# A nanobody against a GIY-YIG nuclease family protein

A proline near the start of a helix, with nanobody side chains gathered around its ring, was the most distinctive residue of this site. The target was a GIY-YIG nuclease family protein from the Terrabacteria group, possibly a single domain of it. Every structure and effect on binding described here came from a prediction model, so each is presumably a reasonable guess, but none was measured.

Target sequence: MKGRVRGMEELLEKVNKLPEEPGVYLFKDDAGQVLYVGKAVSLRHRVRSYFQGSQSPKVLALLEKARDLAYIVTANEVEALVLEANLIKQHRPRYNVVLKDDKTYPY

Starting nanobody: EVQLQASGGGLVQAGGSLRLSCAASRSISGFMVMGWYRQAPGKQRELVASILRSGFIIYPDSVKGRFAISRDNAENTVYLQMNSLKPEDTAVYYCNTLDSITEEFWGQGTQVTVSS

Backbone model:
Amino acid sequence: MKGRVRGMEELLEKVNKLPEEPGVYLFKDDAGQVLYVGKAVSLRHRVRSYFQGSQSPKVLALLEKARDLAYIVTANEVEALVLEANLIKQHRPRYNVVLKDDKTYPY
Amino acid sequence: EVQLQASGGGLVQAGGSLRLSCAASRSISGFMVMGWYRQAPGKQRELVASILRSGFIIYPDSVKGRFAISRDNAENTVYLQMNSLKPEDTAVYYCNTLDSITEEFWGQGTQVTVSS
């Protein structure tokens, strides 16, 4: 093993410990690069949903790359929206672009 | 550039089983994601099963416990074992893979019809 590459099991442990609070979450790869930024009314429910139900191939690709999770609790959904926008501008996450344009995404 | 050939569909009685195969035209060991989707007439295409390069597997609740995805890297093939089939499983089944986030490939569909 080279470096501290975390497996999917460690990611899921972090997901299960998420609070049921509004906020912003960041999926990161094994190098700490931000892959995707999203907002939630409930961080726990939103992030868990990625590992359940029907997901598009590109969302599944995000999950294949994700090895770490960071989050920021906000006071409400409005703060989460603003913070999300700022973090997207700051990090320019590849998957925010890719998933925005994915029309094969199941509903 | 990657060709995916899905096969193994057919007509089966409720409670029966089928195994679908998705053969790739090149090595599958590097693909980020391989998965099976289905689409019934008048409905949206939905995920049935996926296997990530890491080996992590995702099933929606509608098929959990009845369907099993697996892969054979030596044969460049992904399988979907479907057990305890129900009429509502009737659909065209498609396999899909991503080599990268910008290189997505779909196979032609294979029809599965489950009679009551």

Numbering runs sequentially along each chain, without an antibody scheme. The proline was target P57, which lay against binder Y37, N96, L98, E104 and W106. Further along that helix, target L60, A61, L63, E64 and K65 faced the binder's CDR1 and CDR2 loops, while CDR3 reached target R94, Y95 and V98. Each step mutated the parent sequence, meaning the best design so far, and was compared with it.

Step 1. S50D+I101N changed a CDR2 serine that rested against target L60 and a CDR3 isoleucine that lay on target R94, Y95 and V98. The variant ranked lower and was dropped. It had no reliable pose from which to read new contacts. Placing a charge beside a leucine and removing a hydrophobic side chain could each have been costly.

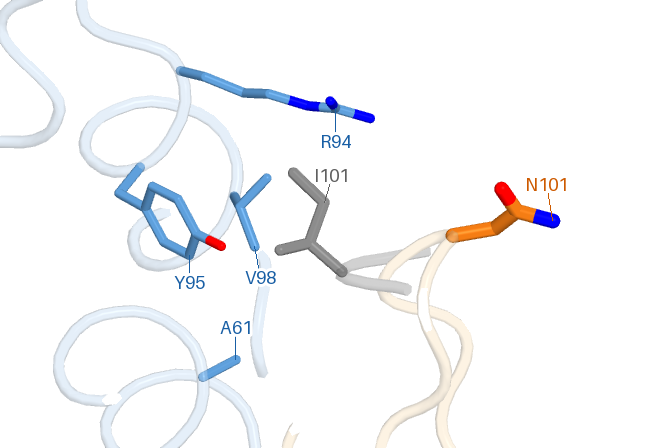
I101N, laid onto the parent's pose near target R94, Y95 and V98, with the old side chain gray, the new one orange and target residues blue. Here and below, any dashes link polar atoms that lie close in one sampled model; some don't hold up in repeat predictions, and the text doesn't count them.

Step 2. S54R+I58L altered CDR2, where S54 hydrogen-bonded to target E64 and I58 only grazed the surface around target F51 and L60. The modelled interface improved greatly, and this became the parent sequence. R54 kept a backbone hydrogen bond to target E64, lay along M8, E64 and R67, and hydrogen-bonded to the backbone of L63 and A66. Binder L58 settled against target Q52 and Q55. Arginine's reach to the carbonyls at the helix end probably outweighed its proximity to positive R67, although either mutation could have supplied the gain.

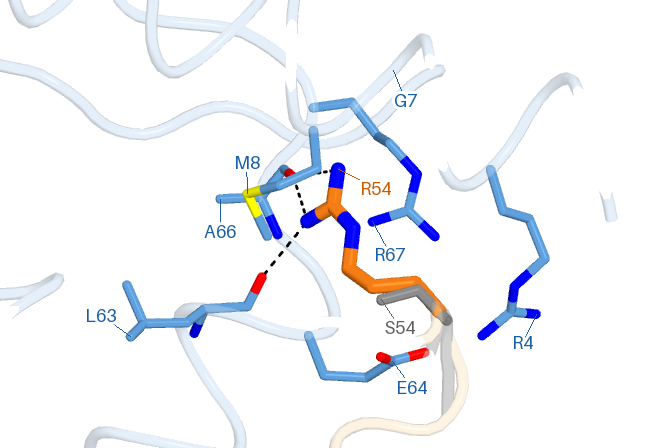
S54R beside target M8, L63, E64, A66 and R67.

Step 3. G30S+L58N+I101L changed a CDR1 glycine with no lasting contact, the leucine on target Q52 and Q55, and the isoleucine on target R94, Y95 and V98. The calculation strongly disfavored the set, which was discarded. Binder S30 still made no steady contact, N58 hydrogen-bonded to the backbone of target G53, and L101 merely brushed target R94. One polar bond may have been poor compensation for the lost packing.

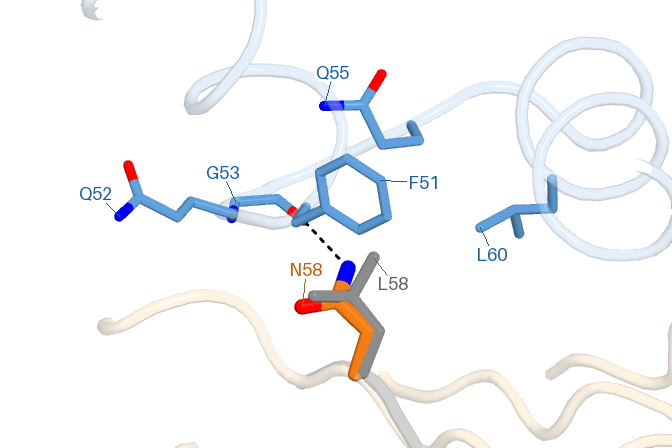
L58N near target Q52, G53 and Q55.

Step 4. L98V shortened a CDR3 side chain that touched target P57. The result was a better predicted binder and became the parent sequence. Valine contacted both P57 and A61 of the target. Binder Y37 and N96 regained contacts with target Q55 and P57 that had vanished in step 2, and binder I101 traded its packing on target Y95 for a backbone hydrogen bond to R94. The compact side chain probably let the helix seat more closely.

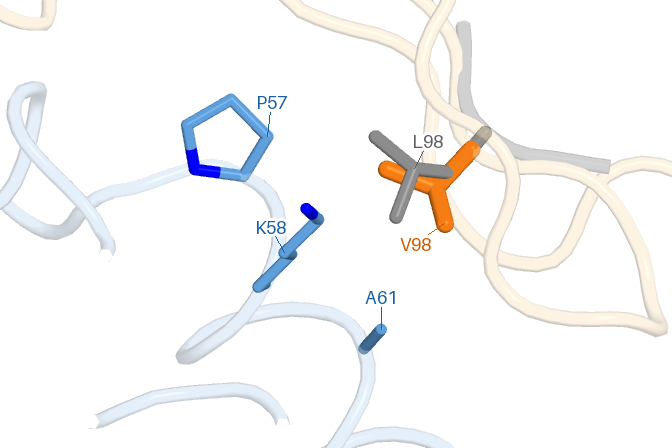
L98V beside target P57, K58 and A61.

Step 5. S50T+L58W enlarged a serine that now scarcely reached target L60 and the leucine on target Q52 and Q55. The modelled interface deteriorated sharply, so the parent stayed. T50 reached target L60 and W58 lay on target G53. However, binder L52 lost its packing on target L60 and L63, and binder R53 its backbone bond to E64. The added bulk may have pushed CDR2 away from the helix.

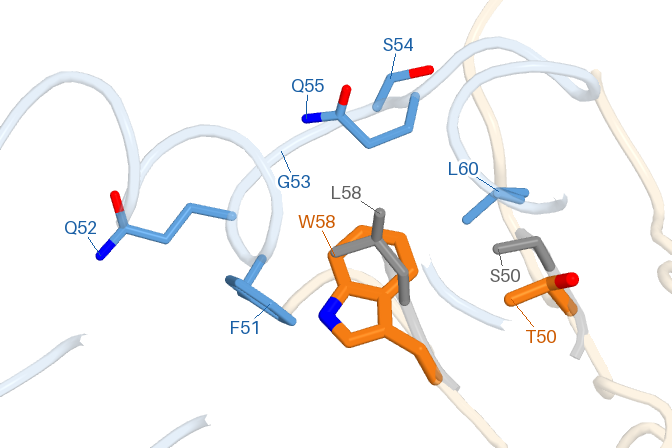
L58W and S50T near target Q52, G53, Q55 and L60.

Step 6. R53D+S100T replaced a CDR2 arginine that met target E64 through packing, a salt bridge and a backbone hydrogen bond, along with a CDR3 serine that had no steady partner. The ranking hardly moved, and the parent was retained. D53 kept the backbone bond and paired with target R4, while T100 found no partner. The new salt bridge perhaps offset the repulsion between D53 and target E64.

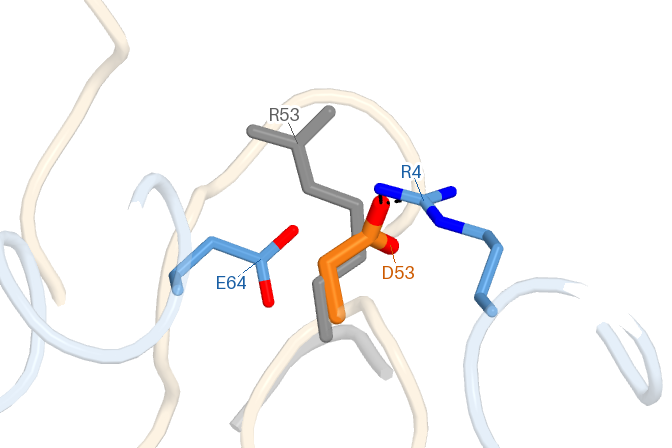
R53D with target R4 and E64.

Step 7. L58F+T102S changed the leucine on target Q52 and Q55 and a CDR3 threonine that hydrogen-bonded to target R94 and leaned on Y95. This was a poorer predicted binder and was set aside. F58 contacted target F51, L60 and L63, while binder F56 lost F51. S102 hydrogen-bonded to target Y95 and touched V98. The two binder phenylalanines may have competed for one patch, though the serine could also have mattered.

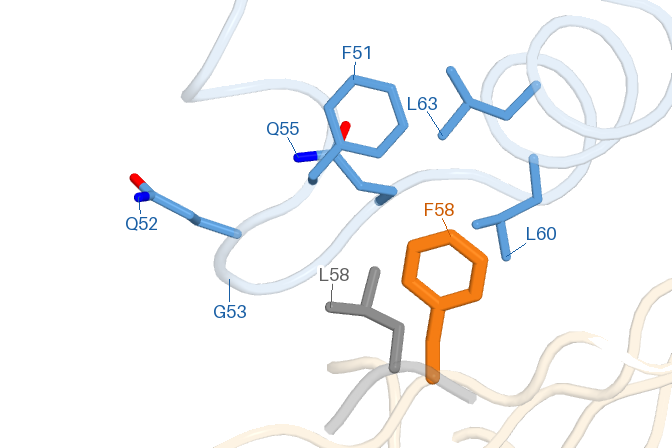
L58F near target F51, L60 and L63.

Step 8. V33L lengthened a CDR1 residue lying on target L60 and A61. The calculation showed no clear preference, so valine stayed. Leucine touched the same residues, while binder N96 slipped off target P57. The position apparently had room for another carbon but gained nothing from it.

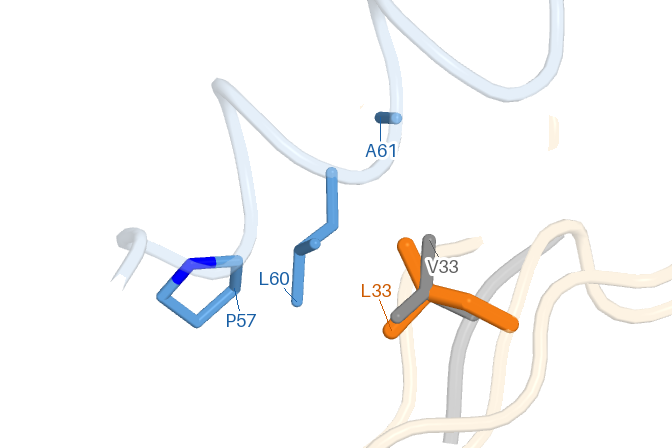
V33L beside target P57, L60 and A61.

Step 9. F56R+E104I replaced the CDR2 phenylalanine on target M8 and F51, and a CDR3 glutamate that lay on target P57 and K58, salt-bridging to K58 but sitting near acidic D102. The variant ranked far lower and was discarded. R56 touched only target M8, and I104 kept the packing without the salt bridge. Putting charge on a hydrophobic patch and removing it beside a lysine were both plausible costs.

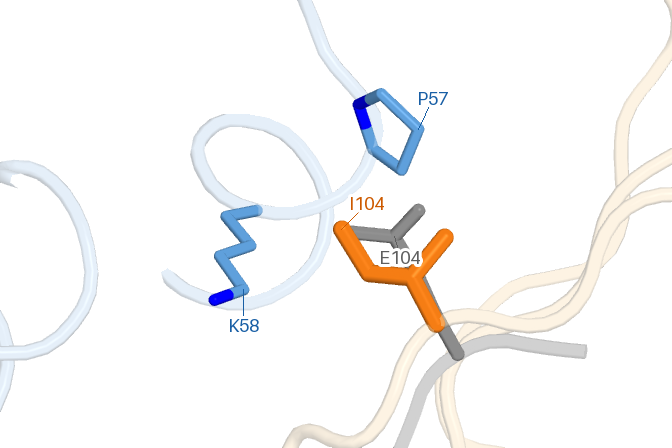
E104I beside target P57 and K58.

Step 10. R54N+D99V changed the arginine spanning target M8, L63, E64, A66 and R67, which by now also salt-bridged to E64, and a CDR3 aspartate with no lasting contact. The pair was disfavored by the calculation and not kept. N54 touched only target R4, V99 found no partner, and CDR3 lost hydrogen bonds to target R94. Asparagine was probably too short to replace the arginine, though D99V may have disturbed its own loop.

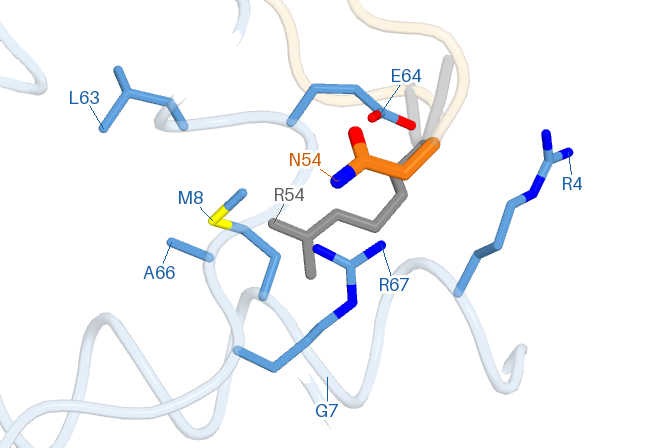
R54N near target R4, L63, E64 and A66.

Step 11. I101A trimmed a residue whose remaining contact was a backbone hydrogen bond to target R94. Predicted binding was essentially unchanged, and the parent kept isoleucine. Alanine made the same bond, suggesting that the larger side chain contributed little in this pose.

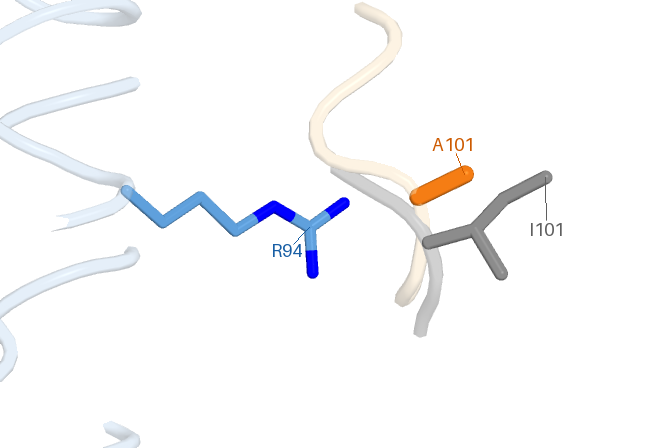
I101A beside target R94.

Step 12. L52G removed a CDR2 side chain that covered target L60, L63 and E64. The modelled interface deteriorated, and leucine stayed. Glycine barely reached target E64, and binder R53, F56 and L58 each lost some packing. The leucine therefore seemed both to cover the helix and to support its own loop.

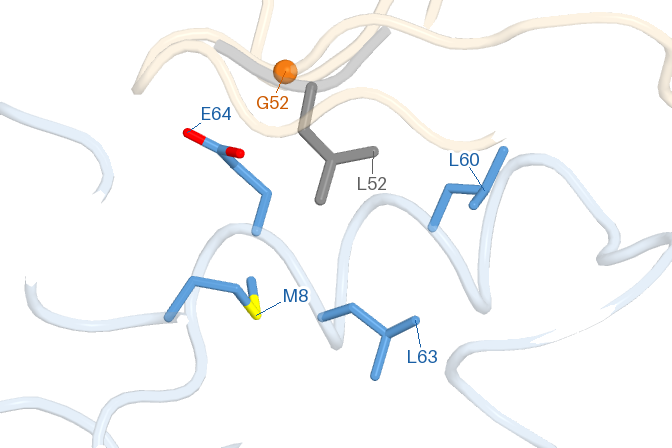
L52G facing target L60, L63 and E64.

Step 13. F56L+L58P changed the phenylalanine on target M8 and F51 and the leucine on target Q52 and Q55. A much poorer predicted binder resulted, and it was dropped. L56 held no steady contact, and P58 only skimmed target F51. Leucine may have lacked the ring's reach, and proline, which has no backbone NH, may have distorted the binder's strand.

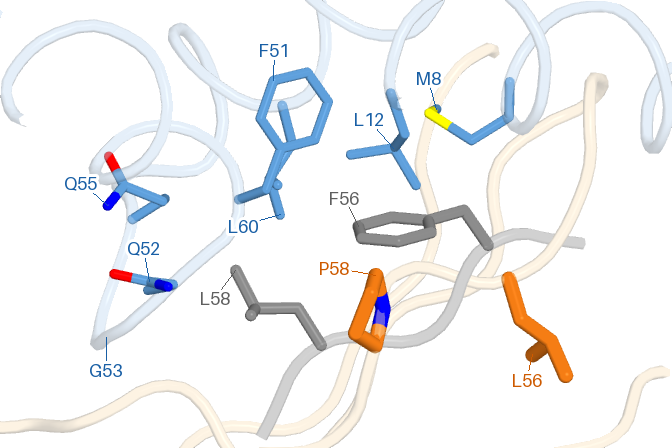
L58P and F56L near target M8, F51, Q52 and Q55.

Step 14. R53H+E104Q replaced the binder residues that salt-bridged to target E64 and K58, respectively. The design ranked lower, leaving the parent in place. H53 kept its packing and backbone bond with target E64, and Q104 still lay on target P57 and K58. With both salt bridges gone and the other contacts preserved, lost charge pairing was the likeliest explanation.

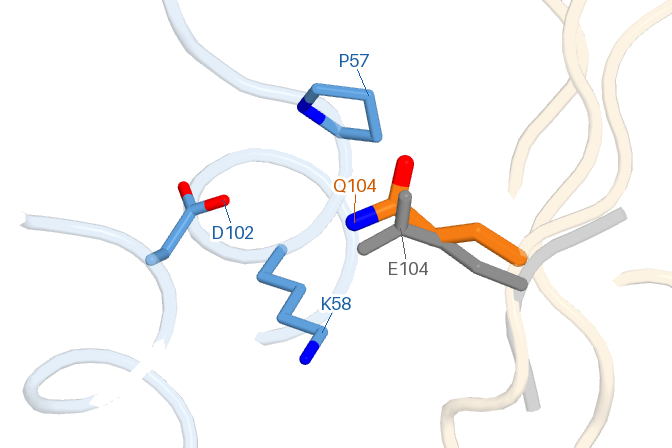
E104Q near target P57, K58 and D102.

Step 15. M32L+S100E+I101A changed a CDR1 methionine on target A61, E64 and K65, the serine with no steady partner, and the isoleucine whose backbone bonded to target R94. The calculation favored this combination, which became the parent sequence. L32 and A101 preserved their predecessors' contacts, and E100 formed a salt bridge with target K65. Since I101A alone had been neutral, the new charge pair or a better fit of leucine probably helped.

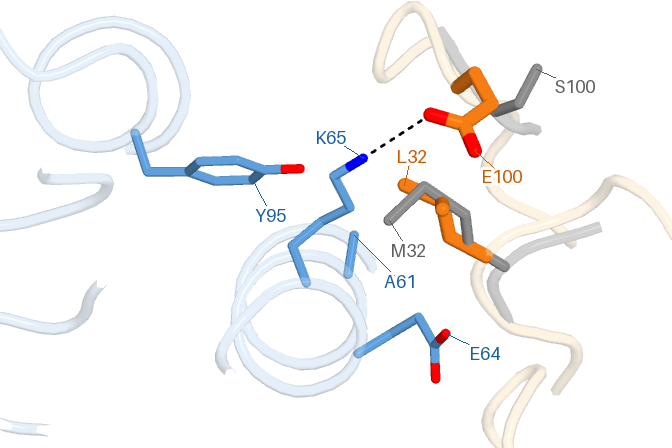
M32L and S100E near target A61, E64 and K65.

Step 16. L52P substituted the leucine covering target L60, L63 and E64. The modelled interface deteriorated badly, and the mutation was discarded. Proline touched only target E64, binder R53 lost its backbone bond and packing there, and binder R54 left target M8. As with glycine, the cover over the target leucines disappeared, and the rigid ring probably also bent CDR2.

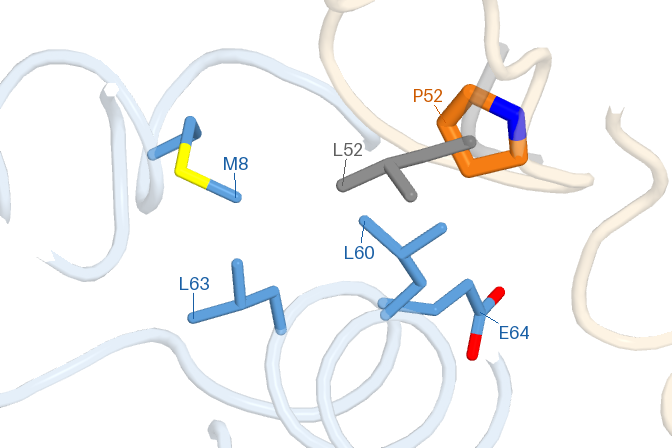
L52P facing target M8, L60, L63 and E64.

Step 17. T102G removed a side chain that now rested on target Y95 and V98. The variant ranked about level with the parent, which was kept. Glycine hardly touched target R94, binder L32 lost target A61, and the salt bridge from binder E100 to target K65 disappeared. The contacts did not explain why this cost so little, and they cautioned against crediting that bridge alone for step 15.

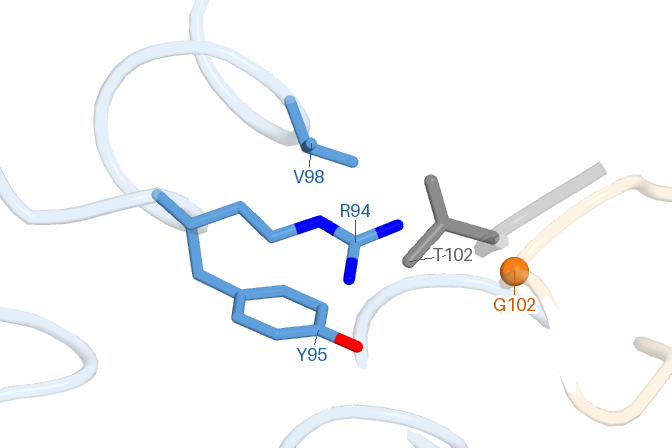
T102G near target R94, Y95 and V98.

Step 18. L32F+R53E+T102A changed the leucine on target A61, E64 and K65, the arginine paired with target E64, and the threonine on target Y95 and V98. The trio was strongly disfavored by the calculation and dropped. F32 touched the same residues, E53 brought like charge against target E64, and A102 kept only V98. Binder L52 also lost target L60, and E100 its salt bridge. Repulsion without the R4 pairing of step 6, or crowding by phenylalanine, could have been responsible.

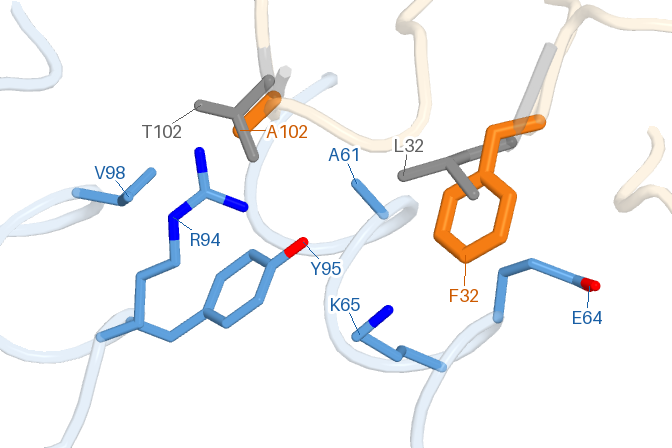
L32F and T102A near target A61, E64, K65, Y95 and V98.

Step 19. E104F replaced the glutamate lying on target P57 and K58 near D102, which showed no salt bridge in this parent. The variant was a far poorer predicted binder and was not kept. Phenylalanine touched only target K58, and binder L32 lost target A61. Every variant lacking this glutamate ranked lower, suggesting that its charge suited the lysine, and here a bulky ring may also have fitted poorly beside the proline.

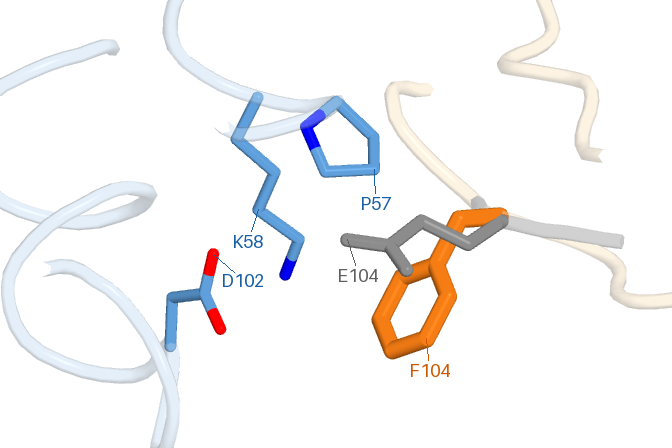
E104F near target P57, K58 and D102.

The best design was the parent sequence from step 15, carrying M32L+S54R+I58L+L98V+S100E+I101A. It ranked far above the start, and its interface was predicted with confidence.

Final nanobody: EVQLQASGGGLVQAGGSLRLSCAASRSISGFLVMGWYRQAPGKQRELVASILRRGFILYPDSVKGRFAISRDNAENTVYLQMNSLKPEDTAVYYCNTVDEATEEFWGQGTQVTVSS

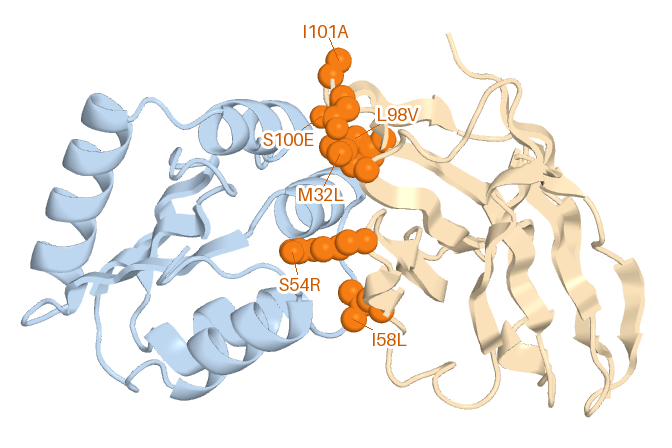
The final complex, with the target pale blue, the binder pale orange and side chains that differ from the start as orange spheres.

The predictions favored a binder that fitted closely around the target helix from P57 to K65. Binder V98 supplied a compact side chain against target P57 and A61, alongside Y37, N96 and W106 on the proline, and binder L52 covered target L60 and L63. Single mutations supported V98 and L52, as well as E104 beside target K58. Evidence from combined mutations pointed to a long hydrogen-bond donor, R54, at the helix end, an aromatic F56 on target M8 and F51, and a medium-sized L58 by target Q52. It gave weaker support to binder L32 on the helix, R53 opposite target E64 and E100 opposite target K65.

Binder positions 33, 101 and 102 tolerated the size changes tested singly. The predictions argued against glycine or proline at binder position 52 and phenylalanine at 104 and, less directly, against charge at 50 or 56 and aromatic, polar or proline replacements at 58.